Scientist: The target is a cysteine methyltransferase from the Terrabacteria group, and the site mixes small nonpolar residues and exposed backbone with charged side chains. How does a binder cover the greasy parts while compensating the polar groups for the water they lose?

The target sequence is: MRNTPDFEEAVLEVLDGLPEGEVISYGELAAAAGYRGAARAVGNLLRATVRPAPWWRVIRADGRLAAPDSGRQAKKLREEGVAVEGDRVVLR

The starting design, a 93-residue minibinder, is: SEDEANAAIVREEIAKLLEVILQGDFAAMLDYANEIVEKVMAVGPGMRRAAIREFSEAKNNKELKEELKAKSNRLEIMLRIAASGIIRQLENQ

This is the structural model for those sequences.
């Protein structure tokens, strides 16, 4: 069950372990938390959770930022040294 | 025994994962962790049980955790993330 306390705890544990200046896709975060295939549930969780989390480090698989907060997300990522062009993280 | 053979195979995979972790490459670590899950699932229940046990032991290994932390706190965190994710994927059959 993807919106259970176990799911939220697992996802936030991974996300809190992600170093400053690094990013992860929704799908990668879901897999790393042990819930392969739950990318959409991760997105819903991050929008709904009241727990503090470095949500700005989560991006789409193609490197694009999440609407509608892409401007604020880009600012936070740049403050951590992540290169952002338009609505997209510069992937090597 | 079969259990010992399975455990030895999983320990080899843990060693390879640790080599990736020591390079500090978070994306490569996640890719390799996914490969381990796929390999373990393809073999069957005995290998799955061995992997859960061996990754739990690695995750809780004080000497290993201290060795990684001595190099960087990030590396110990990487091991915890990879091992926890592998265990959870294998348990969520």

Colleague: We can follow that through swaps in the binder, comparing each step with the working design, meaning the best one so far. All structures, and all judgments that binding rises, falls or holds, are computed rather than measured.

Scientist: Is Asn34 to Trp, in the binder's second helix, predicted to strengthen or weaken binding?

Colleague: Predicted to weaken it. Neither the start nor this variant has a reliable placement on the target, so contacts cannot tell us why.

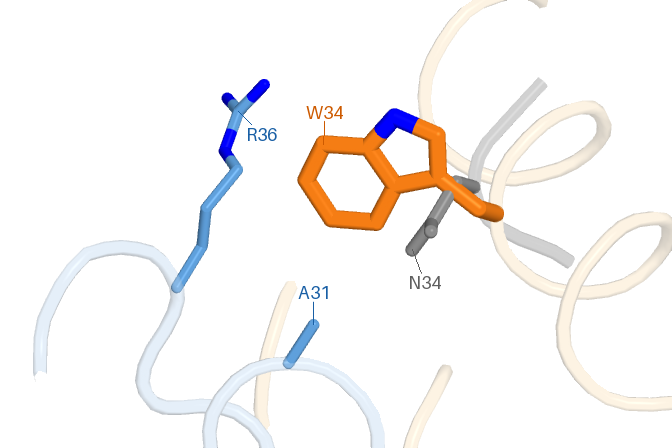
Binder Asn34 to Trp near target Ala31 and Arg36, with the old side chain gray, the new one orange and target residues blue. Throughout, dashed lines are the polar contacts of just the one model drawn; some don't hold up in repeat predictions, and the text doesn't count them.

Scientist: Does Asn34 to Trp together with Arg88 to Trp, in the fifth helix, make a weaker or stronger partner?

Colleague: Weaker, the prediction suggests. Two large aromatic rings replace polar side chains, and the binding mode remains uncertain.

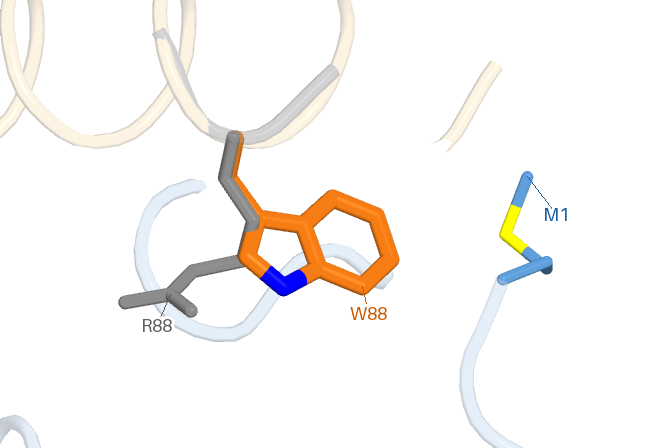
Binder Arg88 to Trp near target Met1, with the old binder laid onto the new pose.

Scientist: Is a fifth-helix set of Arg74 to Lys, Ile77 to Val, Arg80 to Ala and Ile81 to Leu beneficial, detrimental or neutral?

Colleague: Detrimental, as modelled. Three swaps are conservative and one removes a positive charge, but there is no dependable interface in which to weigh them.

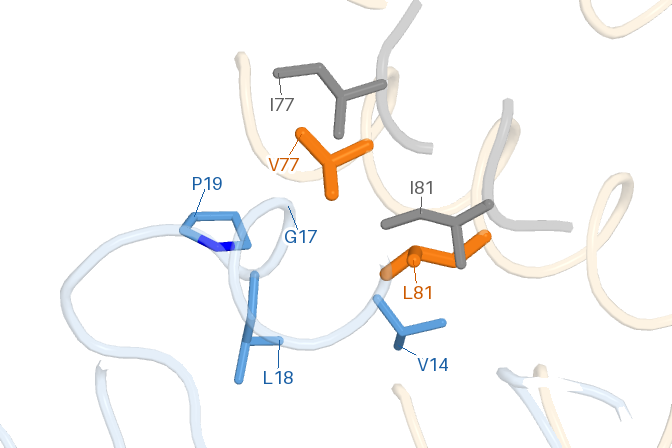
Binder Ile81 to Leu and Ile77 to Val, with target Val14, Gly17, Leu18 and Pro19.

Scientist: What is the verdict on Asn34 to Glu, Ile81 to Thr, Arg88 to Ser and Asn92 to Asp?

Colleague: Unfavourable; predicted binding goes down. A more negative binder might suit this acid-rich site poorly, though with the docking unresolved that is only a guess.

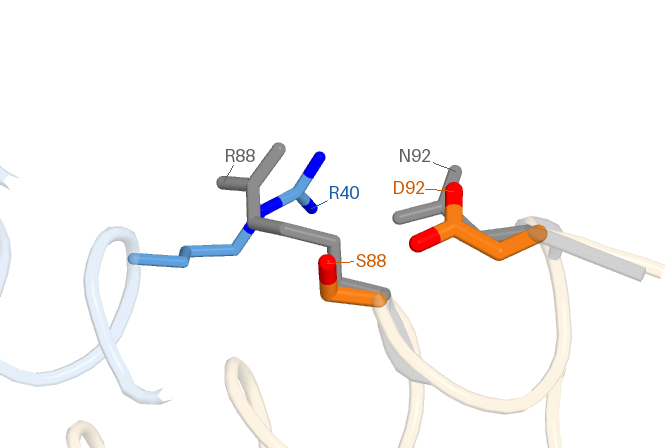
Binder Arg88 to Ser and Asn92 to Asp near target Arg40, with the old binder laid onto the new pose.

Scientist: After Gly44 to Asp, in a loop, and Arg74 to Lys, does binding go down?

Colleague: Yes, it is predicted to. Aspartate allows less backbone freedom than glycine, but no trustworthy contacts account for the result.

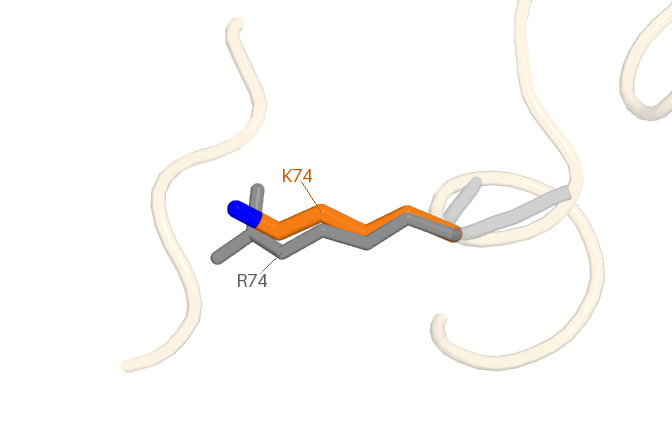
Binder Arg74 to Lys, with the old binder laid onto the new pose and no target residue close enough to draw.

Scientist: Would Asn34 to Asp with Arg88 to Trp strengthen or weaken binding?

Colleague: It is expected to weaken it, again with no clear placement to interpret. The start remains the working design.

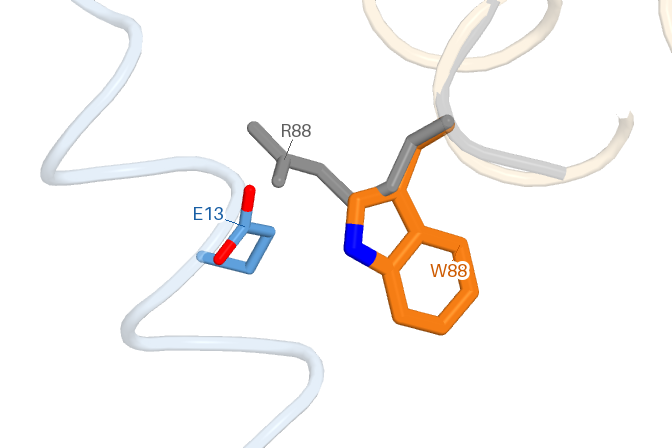
Binder Arg88 to Trp near target Glu13, with the old binder laid onto the new pose.

Scientist: Does Ala27 to Arg, in the second helix, give a weaker or stronger partner?

Colleague: Far stronger, by prediction, and the binder now takes up a well-defined position. Arg27 forms a salt bridge with target Glu28 and a hydrogen bond to the backbone of target Val23. Alanine's methyl group can do neither, so the long, charged side chain probably anchors the helix. Arg27 joins the working design.

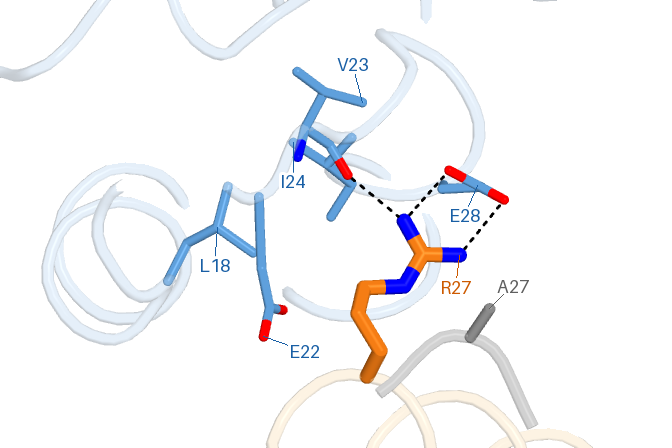
Binder Ala27 to Arg, with target Leu18, Glu22, Val23, Ile24 and Glu28.

Scientist: How would you label Arg27 to Trp: beneficial, detrimental or neutral?

Colleague: Strongly detrimental in the model. The defined placement disappears, along with arginine's links to target Val23 and Glu28. Since neither small alanine nor bulky tryptophan serves here, charge and hydrogen-bonding reach seem to matter more than size. Arg27 stays.

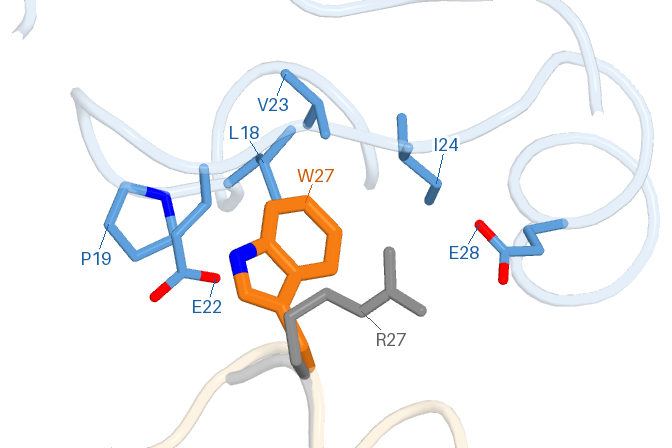
Binder Arg27 to Trp, laid onto the earlier design's pose, with target residues including Val23 and Glu28.

Scientist: What verdict would you give Ile81 to Asn?

Colleague: Very unfavourable; computed binding falls steeply. Isoleucine rests against target Glu13 and Val14. Asparagine keeps the first contact but exchanges packing against the valine for a hydrogen bond to its backbone. That bond apparently cannot repay the lost nonpolar contact and the cost of stripping water from an amide.

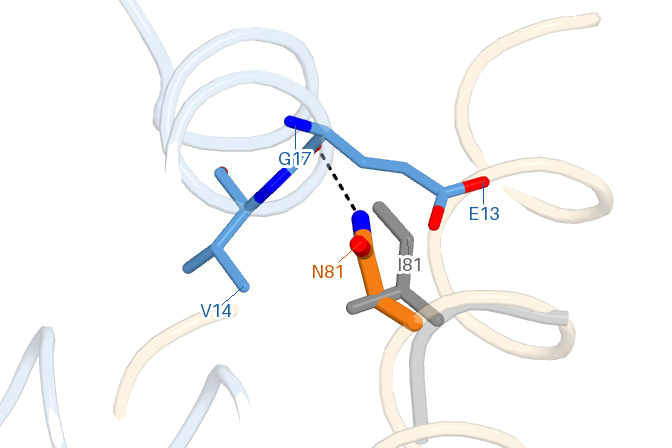
Binder Ile81 to Asn, with target Glu13, Val14 and Gly17.

Scientist: Near the end of the fifth helix, do Gln89 to Glu and Asn92 to Lys bring binding down?

Colleague: Yes, predicted binding drops sharply. Gln89 lies against target Gly34 and hydrogen-bonds to the target's Arg36 and Ala31 backbone. Glu89 loses the alanine bond, keeps the glycine contact, and engages that arginine through packing, a salt bridge and a backbone hydrogen bond. Lys92 retains asparagine's bond to the target Gly34 backbone. These contacts don't explain so large a loss, and a new salt bridge evidently guarantees nothing.

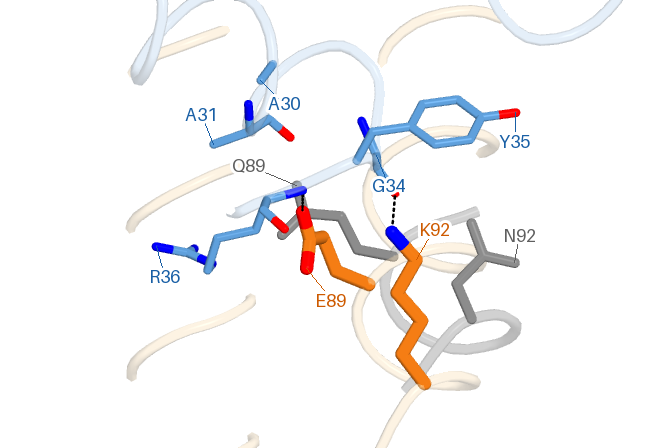
Binder Gln89 to Glu and Asn92 to Lys, with target Ala30, Ala31, Gly34, Tyr35 and Arg36.

Scientist: Is Ile77 to Lys with Gln89 to Phe predicted to strengthen or weaken binding?

Colleague: Predicted to strengthen it. Ile77 has no consistent contact, whereas Lys77 grazes target Glu13, Asp16 and Gly17, bringing positive charge near two acids. Phe89 gives up glutamine's hydrogen bonds and lies against target Gly34 and Arg36, residue types that can suit a flat ring.

Elsewhere, binder Asn34 gains a hydrogen bond to target Arg36, while binder Arg88 and Asn92 lose their contacts with target Gly34. Either swap could be responsible, and both are carried forward.

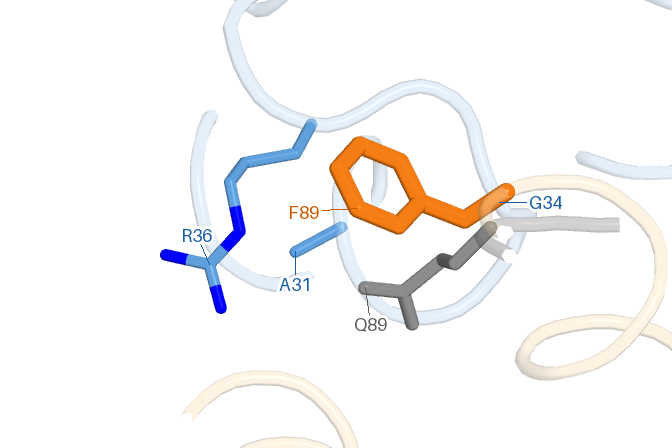
Binder Gln89 to Phe, with target Ala31, Gly34 and Arg36.

Scientist: Do Phe26 to Tyr, Leu30 to Phe, Ile81 to Leu and Gly85 to Gln make a weaker or stronger partner?

Colleague: Much weaker, as computed, with no reliable docking. In the working design, Phe26 covers target Val14, Gly17, Leu18 and Pro19, Leu30 meets target Ala32, and Ile81 meets target Glu13 and Val14. Gly85 just brushes target Ala32, Ala33 and Gly34. Three swaps add bulk and one changes branching, so crowding is plausible, but none can be singled out.

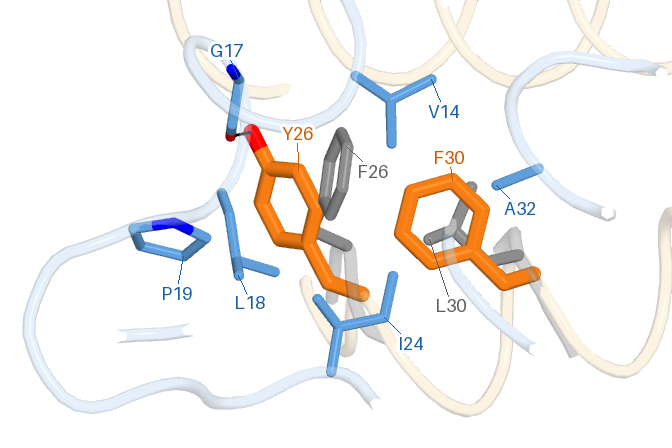
Binder Phe26 to Tyr and Leu30 to Phe, with target Val14, Gly17, Leu18, Pro19, Ile24 and Ala32.

Scientist: Which label fits Leu30 to Met, Lys77 to Phe, Gly85 to Asn and Arg88 to Glu?

Colleague: Severely detrimental, in the prediction, and the placement becomes uncertain. Arg88 ordinarily leans on target Ala10 and Tyr35 and hydrogen-bonds to the backbone of target Ala33. Glutamate is shorter and cannot donate such a bond. Losing the Lys77 charge, enlarging Gly85 or disturbing Leu30 against target Ala32 could also contribute. The working design stands.

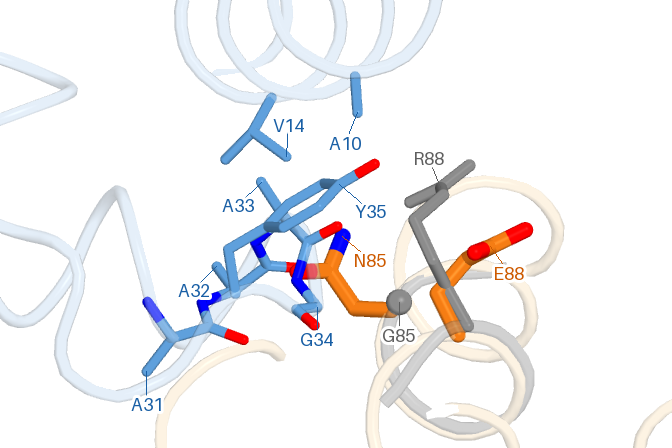
Binder Arg88 to Glu and Gly85 to Asn, laid onto the earlier design's pose, with target residues including Ala10, Ala33, Gly34 and Tyr35.

Scientist: What is your verdict on Val20 to Ile, Glu38 to Asp, Arg74 to Gln and Lys77 to Arg?

Colleague: Favourable; predicted binding goes up. Arg74 only skims target Gly17 and Pro19, while Gln74 hydrogen-bonds to that glycine's backbone. Arg77 replaces lysine's light touch with packing against target Asp16 and Gly17 and a hydrogen bond to the aspartate's backbone. Asp38 preserves glutamate's salt bridge with target Arg36, and position 20, in the first helix, has no lasting contact either way.

Binder Val37 now also meets target Arg36, and binder Asn34 bonds to it through its own backbone instead of its side chain. The new bonds to target backbone may explain the gain, though no swap is isolated. All four enter the working design.

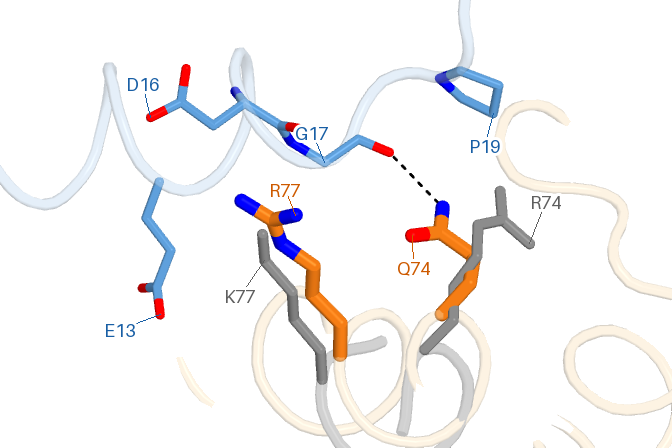
Binder Lys77 to Arg and Arg74 to Gln, with target Glu13, Asp16, Gly17 and Pro19.

Scientist: After Phe26 to Ala, does binding go down?

Colleague: Yes, modelled binding falls. The ring spans target Gly17, Leu18 and Pro19, whereas alanine touches target Pro19 and Glu22. Binder Gln74 and Ile81 pick up contacts on the patch the ring leaves, but binder Leu30 loses target Ala32. The neighbours seem unable to replace the ring's broad nonpolar surface, so Phe26 stays.

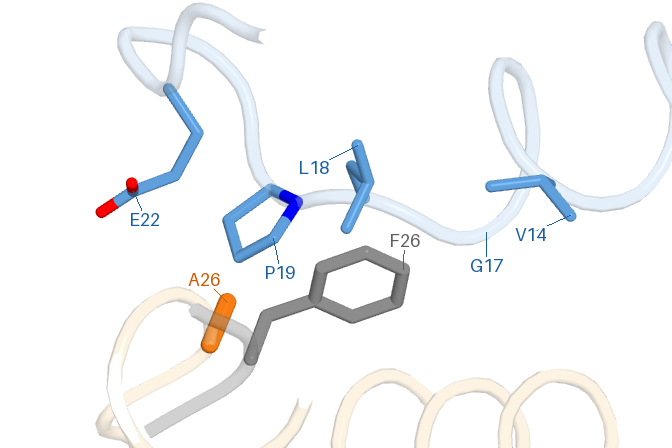
Binder Phe26 to Ala, with target Val14, Gly17, Leu18, Pro19 and Glu22.

Scientist: Would Phe26 to Val, Asp38 to Gln, Arg88 to Trp and Phe89 to Lys strengthen or weaken binding?

Colleague: They are predicted to weaken it greatly, leaving no dependable pose. The Phe26 ring and Arg88's bonding group both go. Beside target Arg36, the binder loses the Asp38 charge and trades the Phe89 ring for a potentially repulsive lysine. Any of these could contribute.

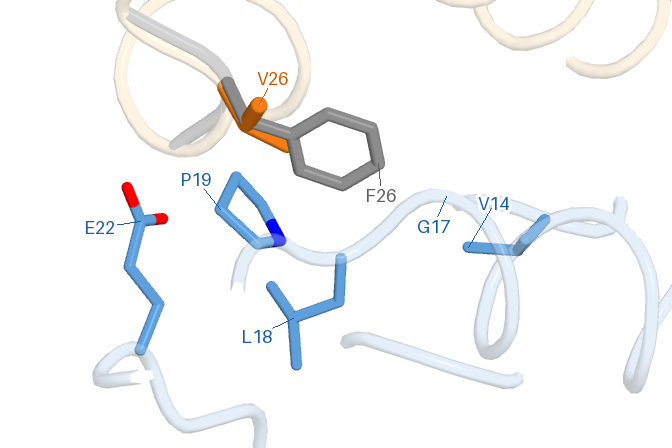
Binder Phe26 to Val, laid onto the earlier design's pose, with target Val14, Gly17, Leu18, Pro19 and Glu22.

Scientist: Which design is best overall?

Colleague: The one carrying Ile20, Arg27, Asp38, Gln74, Arg77 and Phe89. It is predicted to bind far better than the start, through a confidently modelled interface.

Its sequence is: SEDEANAAIVREEIAKLLEIILQGDFRAMLDYANEIVDKVMAVGPGMRRAAIREFSEAKNNKELKEELKAKSNQLERMLRIAASGIIRFLENQ

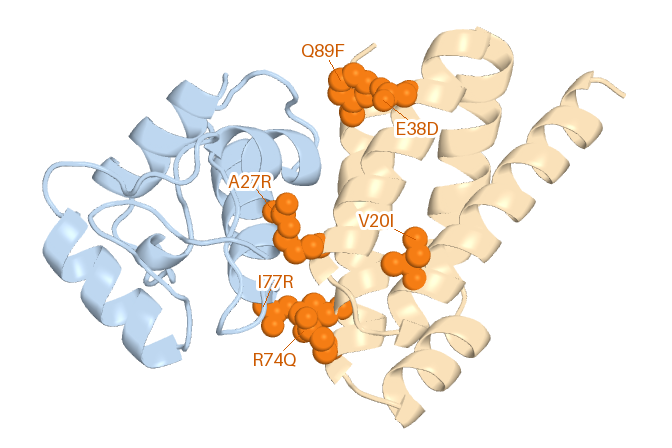
The final complex, with the target pale blue, the binder pale orange and side chains that differ from the start as orange spheres.

Scientist: So what does this target want from a binder?

Colleague: The predictions favour a face built from the second and fifth helices. Single swaps give the clearest support to arginine at 27 for target Glu28 and the Val23 backbone, phenylalanine at 26 over target Gly17 to Pro19, and nonpolar isoleucine at 81 against target Val14.

With less certainty, they favour hydrogen-bond donors at 74, 77 and 88 for exposed target backbone, and an acid at 38 and an aromatic ring at 89 around target Arg36. Binder Leu30 adds packing and Arg80 forms a salt bridge with target Glu13, although binder Asp31 remains near the like charge of target Glu28.

They argue against removing the charge at 27, shrinking 26 or making 81 polar. From combined swaps only, they also caution against bulk at 30 and 85, an acid at 88, and either charge at 89.